# Reading an Antibody Interface: An Fv Against a DUF1828 Domain

The target is a DUF1828 domain-containing protein from *Lactobacillus crispatus*; the chain shown may be one domain of it. The binder is an antibody Fv, a heavy variable domain (H:) paired with a light one (L:). Residues are numbered sequentially along each chain shown, not by an antibody scheme.

Target sequence: MDVYSNSDSLLINRIFDSDDRTTYEMKFLDLNKEEIRVSYVKKEKRYTDEGYTLYLLSEKRKECRLDTLSPELYGALDKIAKKYGVTLINNELMIDKDSSENNIKHYEMANLLNCILAINSLIRFTDIFAHN

Starting design: VH: DVQLQESGPSLVKPSQTLSLTCSVTGDSVSGLAWSWIRKFPGNRLEYMGYVLSSYHKKYNPSLKSRISITRDTSKNQYYLDLNSVTTEDTATYYCANNSLIYWGQGTLVTVSA VL: DIVLTQSPATLSVTPGNSVSLSCRASQSISNLLHWYQQKSHESPRLLIKAADERVSGIPSRFSGSGSGTDFTLSINSVETEDFGMYFCQQSLSDVYTFGGGTKLEIK

Structure prediction before any mutation:
């Protein structure tokens, strides 16, 4: 069942389902022009990007390691995540299924998606200004 | 401190699947990318690929559909499966973190009848 | 596919002398070139990251230089413990590639 609140979602495909997790592919593109993927971890009842957003950012910034992201950048990413109710821990973006405080309760996967898109857009924008 | 250790068979017959385990201590497998590398006789290194998650992984094109790298976060392990091996797959296999700073000791796998 | 070409394949040197090892990339890789040492029966050891940044604990006789397509690892006053294989590795692509290696051996 698609958890994006559509009974027949045209924008979300379940691409993997196991005892541990279900992975969804969404009709939205990341910095590599690839469809964005998120997983629902069944035991933890949470959605996660499994660390891919920060991994992709590290590759686009041509850094040798994820843990060398500047504290300023990491702090900015954490601030963005917080605005979407998303937690950034151990380079992973996560949102618990029941974490919404307002009327977006059934859209936690959508909040994670919007967070991922916001981060991808910010990086693209930063590269444009840093060019000079 | 991060430590990695390879385990698995040292001898595999041609056409079988080579399966190796990397056990990670001192860091969580989750949220980071983890690599497999091999060194052939003659000292040539080949990066085989990495796994970050079930659907965020990439493999060296030279291995095509023969390779699978998977992980088990509950055991803090990740795995290499290489299908349809030949004697040309005889090599020392290393697991390593994504930045290739922390390496296992390596395990020699010989493919012979 | 980013090809790294190392030269020479073998370098014979008397301890105390200085040497330079070359790595050339088939396309620009900025400064995303790293140098490893591998001695017999050991795992590779990172010496230099990002073309010129020596890793903590690596002796100061090792240094790296270059950017773009041409990179050099220099070893001033080679010591007997320095003999072994040296590899360059690129990280511009997340499917990494290694050079073919340079064997540093006693003359």
């Amino acid at each position: 069942m698609d958890v994006y609140s559509n009974s027949d979602s045209l924008l979300i495909n379940r691409i993997f389902d196991s005892d541990d997790r279900t992975t969804y592919e969404m009709k939205f593109l990341d910095l590599n022009k690839e469809e964005i993927r998120v997983s629902y971890v069944k035991k933890e009842k949470r959605y996660t990007d499994e660390g891919y957003t920060l991994y992709l950012l590290s590759e686009k910034r041509k850094e040798c390691r994820l843990d060398t992201l500047s504290p300023e950048l990491y702090g900015a990413l954490d601030k963005i995540a917080k605005k979407y109710g998303v937690t950034l821990i151990n380079n992973e973006l996560m949102i618990d299924k029941d974490s919404s405080e307002n009327n977006i309760k059934h859209y936690e996967m959508a909040n994670l998606l919007n967070c991922i898109l916001a981060i991808n857009s910010l990086i693209r924008f930063t590269d444009i200004f840093a060019h000079n | 401190d991060v430590q990695l250790q390879e385990s698995g068979p040292s001898l595999v017959k041609p056409s079988q699947t080579l399966s190796l385990t990397c056990s990670v201590t001192g860091d969580s497998v989750s949220g980071l990318a983890w690599s497999w590398i091999r060194k052939f006789p003659g000292n040539r290194l080949e990066y085989m690929g990495y796994v970050l998650s079930s659907y965020h992984k990439k493999y060296n094109p030279s291995l095509k559909s023969r390779i699978s790298i998977t992980r088990d976060t509950s055991k803090n392990q990740y795995y290499l499966d290489l299908n349809s091996v030949t004697t040309e797959d005889t090599a020392t296999y290393y697991c390593a973190n994504n930045s290739l700073i922390y390496w296992g000791q390596g395990t020699l796998v010989t493919v012979s009848a | 596919d980013i090809v790294l070409t190392q030269s020479p394949a073998t370098l014979s040197v008397t301890p105390g002398n200085s040497v330079s090892l070359s790595c050339r990339a088939s396309q620009s890789i900025s400064n995303l070139l790293h140098w490893y040492q591998q001695k017999s029966h050991e795992s590779p050891r990172l010496l230099i990251k990002a073309a010129d940044e020596r890793v903590s604990g690596i002796p100061s006789r090792f240094s790296g230089s270059g950017s773009g397509t041409d990179f050099t690892l220099s070893i001033n006053s080679v010591e007997t413990e320095d003999f072994g294989m040296y590899f360059c590795q690129q990280s511009l692509s997340d499917v990494y590639t290694f050079g073919g290696g340079t064997k540093l051996e006693i003359k």

## The site and the starting contacts

The structures and binding effects described here are all computed; plausible as they may be, none has been measured.

The modelled site centered on a helix carrying target Tyr52, Tyr55 and Glu59. Beside it lay an acidic loop (Asp49, Glu50, Gly51), a charged loop (Lys62 to Arg65), and strands contributing Arg21, Thr23, Arg37 and Glu92.

In the starting design, H:Tyr50 hydrogen-bonded to and packed against target Tyr55, while H:Leu52 covered target Tyr52 and Tyr55. H:Ser53 hydrogen-bonded to target Glu50, and H:Tyr55 reached target Ile15, Phe16, Thr23 and Arg37. From the light chain, L:Asp94 hydrogen-bonded to target Tyr55, and L:Leu32 sat against target Lys62.

Each round below started from the best design so far.

## The acidic loop and the third CDR loops

Round 1 combined H:G31S + H:S54F, in CDR-H1 and CDR-H2. The pair was predicted to impair binding, and the best design so far stayed in place. H:Gly31 had lightly touched target Glu50, Asn90 and Asn91, and H:Ser54 had brushed Glu50. The new side chains could not be placed reliably. A bulky, nonpolar Phe probably suits an acidic neighbor poorly, but the two replacements were not separated.

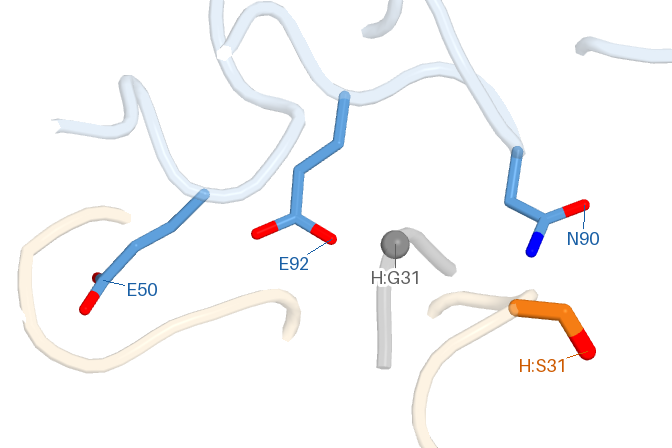
Close-up of H:G31S, laid onto the earlier design's pose, with the old side chain in gray, the new one in orange, and target Glu50, Asn90 and Glu92 in blue. Dashes in these pictures mark polar contacts in a single prediction; the text follows the consensus of the predictions, so the two can differ.

Round 2 made one replacement, L:D94Q, in CDR-L3. By the model it was about as likely to bind as before, so it was not carried forward. Gln kept the hydrogen bond to target Tyr55, which suggests that a polar side chain mattered here more than a negative charge. The pose also shifted: H:Ser54 and H:Arg71 gained contacts with target Glu50, while H:Ser53 lost its own.

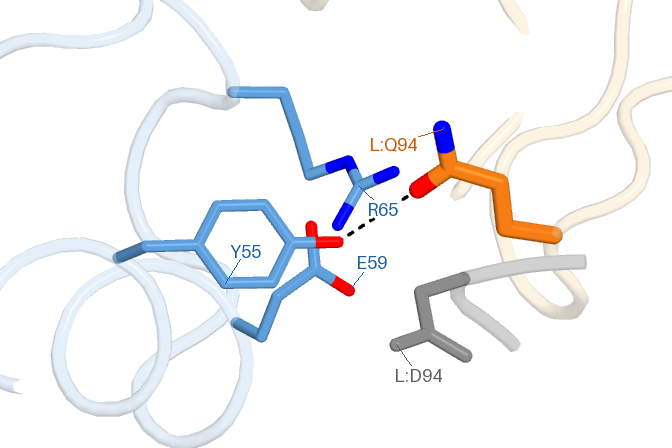
Close-up of L:D94Q, with target Tyr55, Glu59 and Arg65.

Round 3 paired H:S53Q in CDR-H2 with H:S99V in CDR-H3. Together they were predicted to destabilize the complex, and the best design so far was kept. H:Ser53 had hydrogen-bonded to target Glu50, and H:Ser99 had rested on target Arg65. Neither new side chain had a trustworthy position. Val offers nothing polar to a charged Arg, which may have contributed, though the pair cannot be untangled.

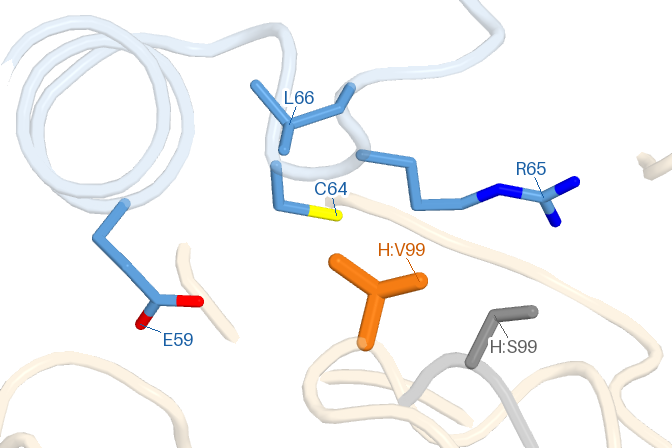
Close-up of H:S99V, with target Glu59, Cys64, Arg65 and Leu66.

Round 4 combined H:Y102D in CDR-H3 with L:D94E in CDR-L3. This pair was predicted to improve binding and became the best design so far. H:Tyr102 had only grazed target Arg65, and H:Asp102 made no steady contact. L:Glu94 kept the hydrogen bond to target Tyr55 and added packing on target Glu59, despite the like charges. Elsewhere, H:Arg71 formed a salt bridge with target Glu50, while H:Ala33 lost its packing on target Tyr55 and H:Ser53 its hydrogen bond to Glu50. The contacts do not show which replacement helped.

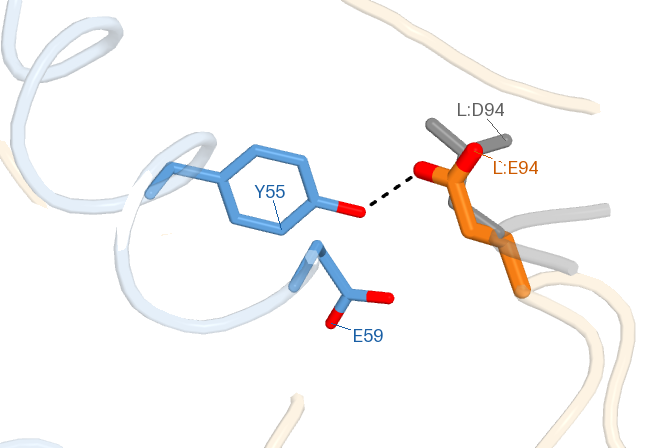
Close-up of L:D94E, with target Tyr55 and Glu59.

Round 5 tried H:H56M + L:E94Y. The model judged this version much less likely to bind, so it was set aside. H:His56 had packed on target Tyr52, and L:Glu94 had held its contacts with target Tyr55 and Glu59. Neither replacement settled into a dependable pose. Tyr is much larger than the Asp, Gln or Glu seen earlier at L:94, so crowding is possible, but H:H56M changed at the same time.

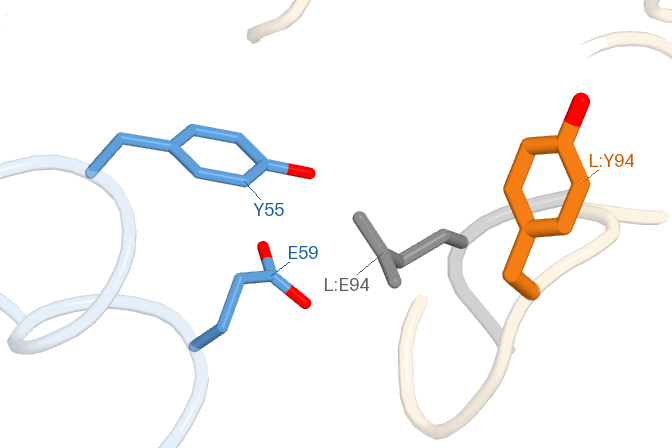
Close-up of L:E94Y, laid onto the earlier design's pose, with target Tyr55 and Glu59.

## The tyrosine pair and the CDR-H2 loop

Round 6 replaced two leucines with polar residues, H:L32Q + H:L52E. The complex was predicted to be strongly destabilized, and the best design so far held. H:Leu32 had made only slight contact with target Asn90 and Asn91, whereas H:Leu52 had packed on target Gly51, Tyr52 and Tyr55. A charged Glu is a poor substitute for a greasy side chain against two aromatic rings, which is a likely reason, though not an isolated one.

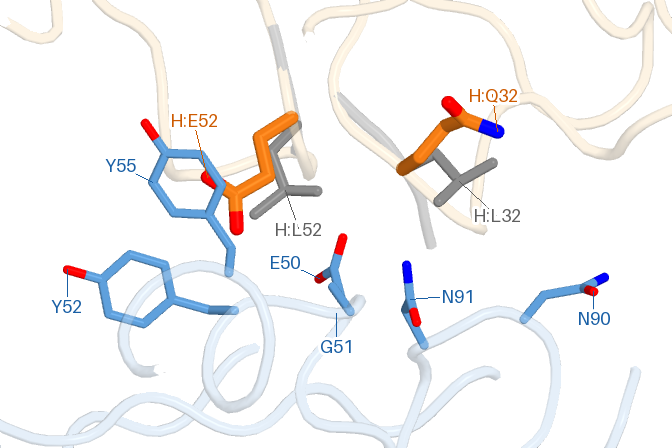
Close-up of H:L52E and H:L32Q, laid onto the earlier design's pose, with target Glu50, Gly51, Tyr52, Tyr55, Asn90 and Asn91.

Round 7 combined H:Y55F with H:D102Y, which restored the starting residue at H:102. Binding was predicted to be impaired, and neither replacement was kept. H:Phe55 still packed on target Phe16 and Thr23, and its backbone hydrogen-bonded to target Arg37, but its packing on Ile15 and Arg37 was gone. In a shifted pose, H:Arg71 lost its salt bridge with target Glu50, while H:Lys58 gained one with target Glu34. The lost salt bridge may have counted against the pair; the cause could lie with either replacement.

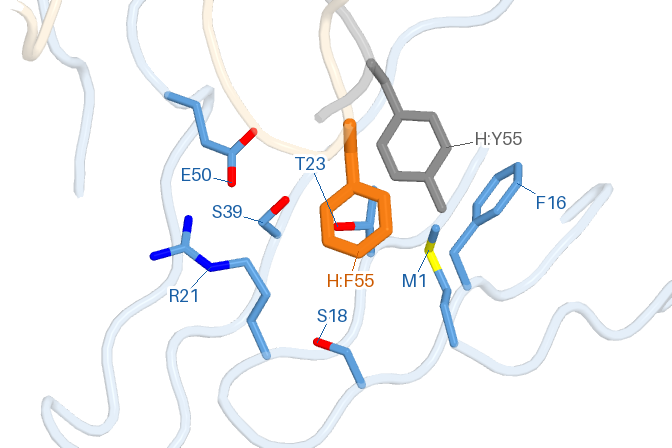
Close-up of H:Y55F, with target Met1, Phe16, Ser18, Arg21, Thr23, Ser39 and Glu50.

Round 8 tested H:D27R + H:Y55D. It was predicted to impair binding severely, and the best design so far remained. H:Asp27 had made no steady contact with the target, but H:Tyr55 had packed on target Ile15, Phe16, Thr23 and Arg37. Asp could pair with Arg37 in principle, yet it is too small and polar to replace an aromatic ring beside Ile15 and Phe16. That is the probable weakness, with H:D27R as a possible contributor.

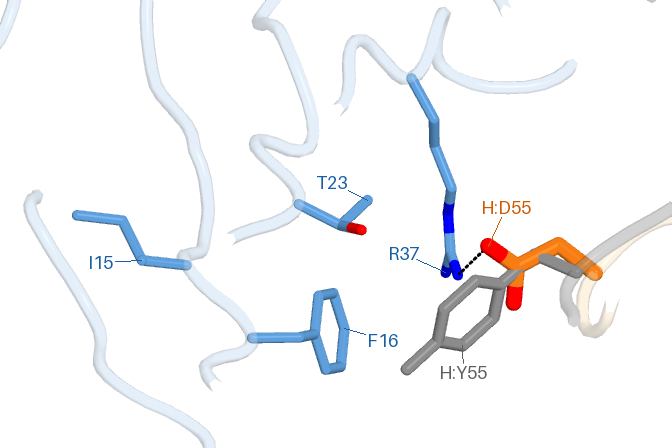
Close-up of H:Y55D, with target Ile15, Phe16, Thr23 and Arg37.

Round 9 put H:S53R in CDR-H2 alongside L:S30I in CDR-L1. The model rated the result far less likely to bind, and it was dropped. H:Ser53 had packed on target Glu50, and L:Ser30 on target Arg65. Opposite charge alone would have favored Arg beside Glu50, so its bulk may have been the difficulty, as it may have been for Gln in round 3. L:S30I also swapped a polar residue for a nonpolar one beside Arg65, and its share is unknown.

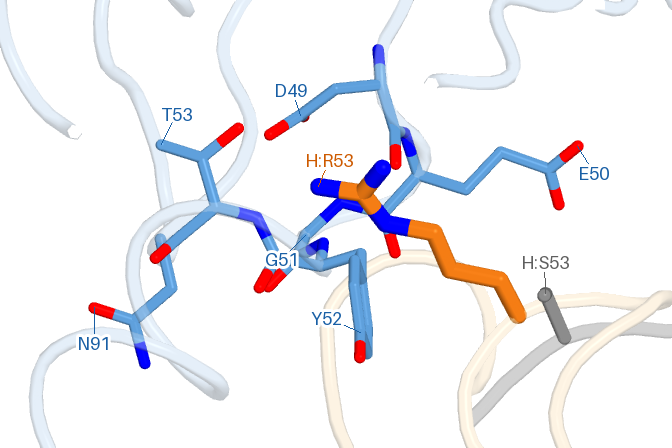
Close-up of H:S53R, laid onto the earlier design's pose, with target Asp49, Glu50, Gly51, Tyr52, Thr53 and Asn91.

Round 10 joined H:S53A with H:Y55F, this time leaving H:Asp102 alone. The pair was predicted to stabilize the complex and was carried forward as the best design so far. H:Ala53 still packed on target Glu50. H:Phe55 now packed on target Thr23, Arg37, Asp49, Glu50 and Tyr52, with a backbone hydrogen bond to Arg37, and H:Ser54 gained a hydrogen bond to Glu50. A small residue at H:53 and an aromatic one at H:55 seemed compatible with this loop, though their effects were not separated.

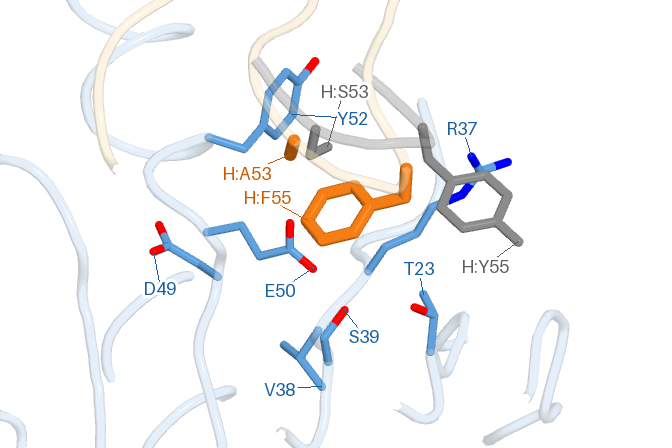
Close-up of H:Y55F and H:S53A, with target Thr23, Arg37, Val38, Ser39, Asp49, Glu50 and Tyr52.

Round 11 changed H:G31E + H:Y50L. Binding was predicted to fall sharply, and the best design so far stood. H:Glu31 lost the light contacts Gly had made with target Glu50, Gly51, Asn90 and Asn91. H:Leu50 could not keep the hydrogen bond to target Tyr55 and scarcely met its ring. H:Ser30 also lost a hydrogen bond to target Glu92. The lost Tyr contacts are a reasonable explanation, but an added acid near target Glu50 may also have hurt.

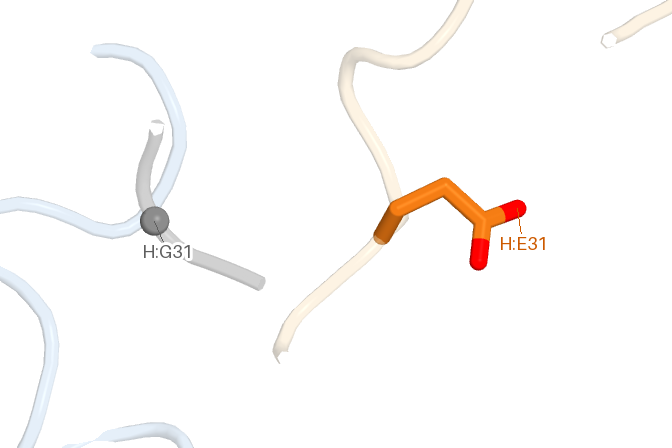
Close-up of H:G31E, with the old binder laid onto the new pose and no target residue close enough to be drawn.

Round 12 returned to the same position with H:Y50V + H:H56I. Again the model predicted a severe loss, and nothing was kept. H:Tyr50 had bonded to and packed on target Tyr55, and H:His56 had packed on target Tyr52. The poses of both replacements were uncertain. Val, like Leu, has no hydroxyl and no aromatic ring, which fits the loss without proving its source.

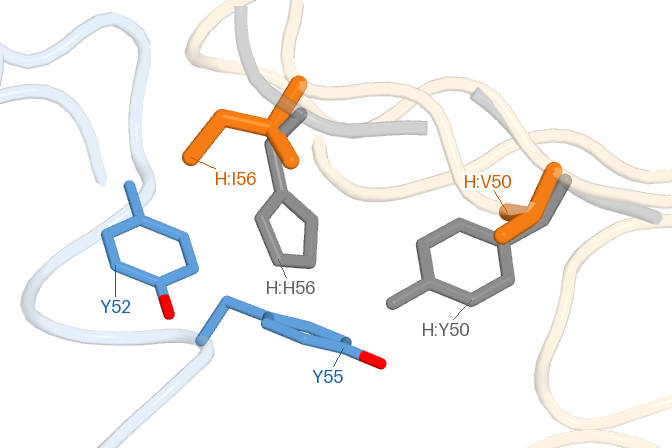
Close-up of H:H56I and H:Y50V, laid onto the earlier design's pose, with target Tyr52 and Tyr55.

Round 13 isolated one replacement, H:L52F. On its own it was predicted to destabilize the complex badly, and H:Leu52 was retained. Phe packed on target Gly51, Tyr52 and Tyr55, so local contact was not lacking. However, the pose shifted, and H:Tyr50 lost its hydrogen bond to target Tyr55 and H:Ser30 its bond to Glu92. The larger ring may have displaced its neighbors.

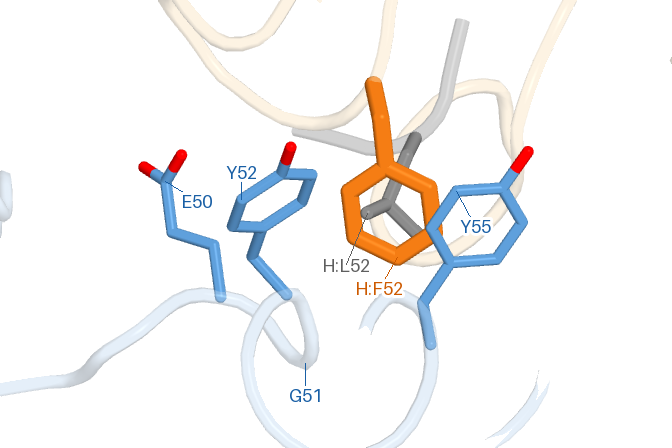
Close-up of H:L52F, with target Glu50, Gly51, Tyr52 and Tyr55.

Round 14 combined H:S30K + H:F55G. The pair was judged far less likely to bind, and the best design so far was unchanged. H:Ser30 had hydrogen-bonded to target Glu92, and H:Phe55 had packed across target Thr23, Arg37, Asp49, Glu50 and Tyr52. Gly has no side chain to cover that surface, a plausible reason for much of the loss, although H:S30K was not tested alone.

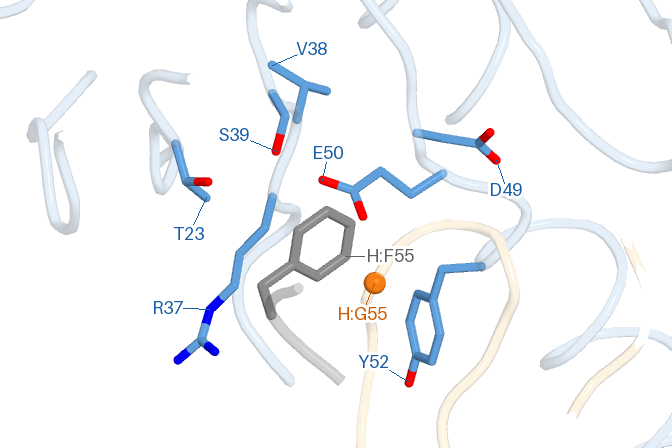
Close-up of H:F55G, laid onto the earlier design's pose, with target Thr23, Arg37, Val38, Ser39, Asp49, Glu50 and Tyr52.

## The charged loop and the light chain

Round 15 made the single replacement L:N31F in CDR-L1. It was predicted to improve binding and became the best design so far. L:Asn31 had made no steady contact with the target; L:Phe31 packed on target Glu63, Cys64 and Arg65. L:Asp52 also gained a salt bridge with Arg65. The added aromatic surface probably helped, and here no second replacement shares the credit.

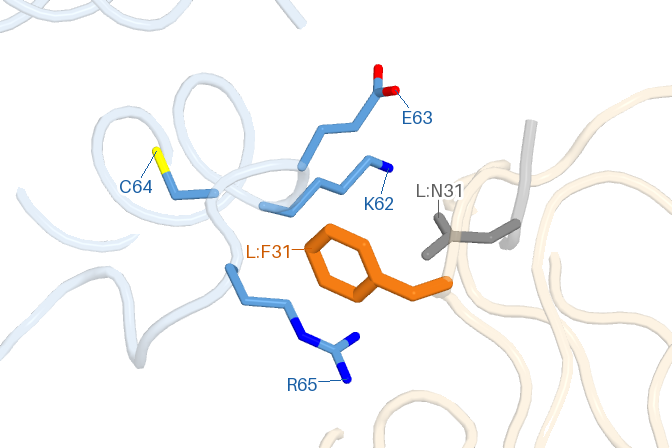
Close-up of L:N31F, with target Lys62, Glu63, Cys64 and Arg65.

## The outer edge of CDR-H1

Round 16 paired H:S28F with H:D102Y. It was predicted to impair binding greatly, so the round 15 design stayed the best. H:Ser28 had only skimmed target Asn90, and H:Phe28 packed on it. H:102 made no steady contact as either Asp or Tyr. The listed contacts do not explain so large a loss.

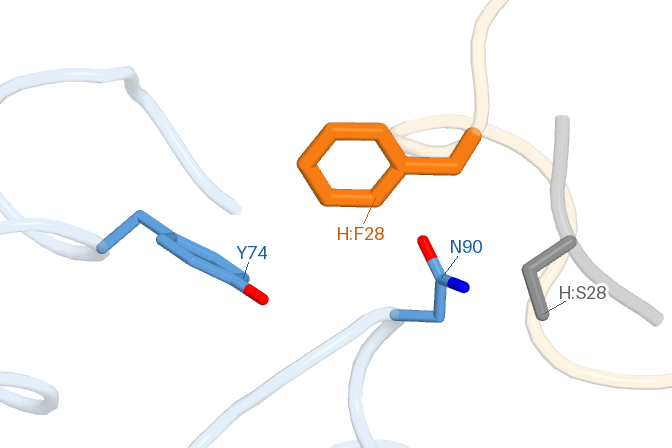
Close-up of H:S28F, with the old binder laid onto the new pose and target Tyr74 and Asn90.

## The overall best design

The best design overall came from round 15. It carried H:S53A, H:Y55F, H:Y102D, L:N31F and L:D94E, and was predicted to bind far better than the starting design, with moderate confidence in its interface.

Final design: VH: DVQLQESGPSLVKPSQTLSLTCSVTGDSVSGLAWSWIRKFPGNRLEYMGYVLASFHKKYNPSLKSRISITRDTSKNQYYLDLNSVTTEDTATYYCANNSLIDWGQGTLVTVSA VL: DIVLTQSPATLSVTPGNSVSLSCRASQSISFLLHWYQQKSHESPRLLIKAADERVSGIPSRFSGSGSGTDFTLSINSVETEDFGMYFCQQSLSEVYTFGGGTKLEIK

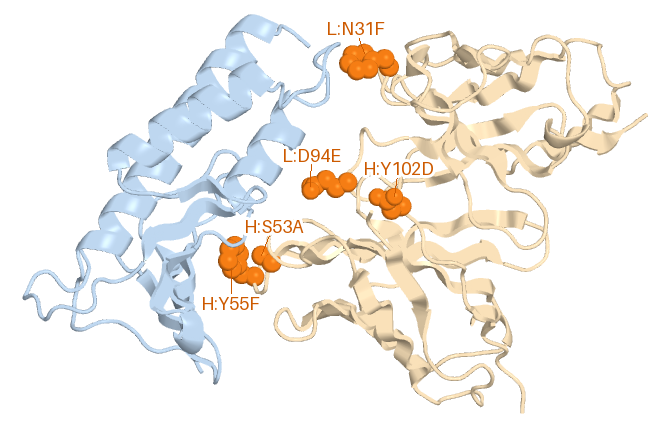
The whole final complex, with the target in pale blue, the binder in pale orange, and the side chains that differ from the start as orange spheres.

## What this target wants from a binder

The predictions favored a nonpolar and aromatic core around target Tyr52 and Tyr55. H:52 favored Leu: Phe failed alone, and Glu failed in a pair. H:50 favored Tyr, which can both pack and hydrogen-bond; Leu and Val each sat in much weaker pairs. H:55 favored an aromatic side chain. Phe appeared in one weaker and one stronger pair, while Asp and Gly appeared only in much weaker ones.

Near target Glu50, H:53 seemed to favor small residues, since Ala was carried forward and the pairs with Gln or Arg were not. H:Arg71 supplied the opposite charge there in the final model. His at H:56 was never improved upon, though its replacements always came with others.

On the light chain, L:31 favored Phe against target Glu63, Cys64 and Arg65, the clearest single gain. L:94 favored a polar side chain able to reach target Tyr55: Gln matched Asp, and Glu arrived in a better pair. H:Asp102 was favored over Tyr in each pairing, but without a steady contact to explain it.

The predictions therefore advise against charge or extra bulk at H:52, loss of the aromatic ring at H:50 or H:55, and large side chains at H:53. Where replacements were tested only in pairs, these remain cautious inferences.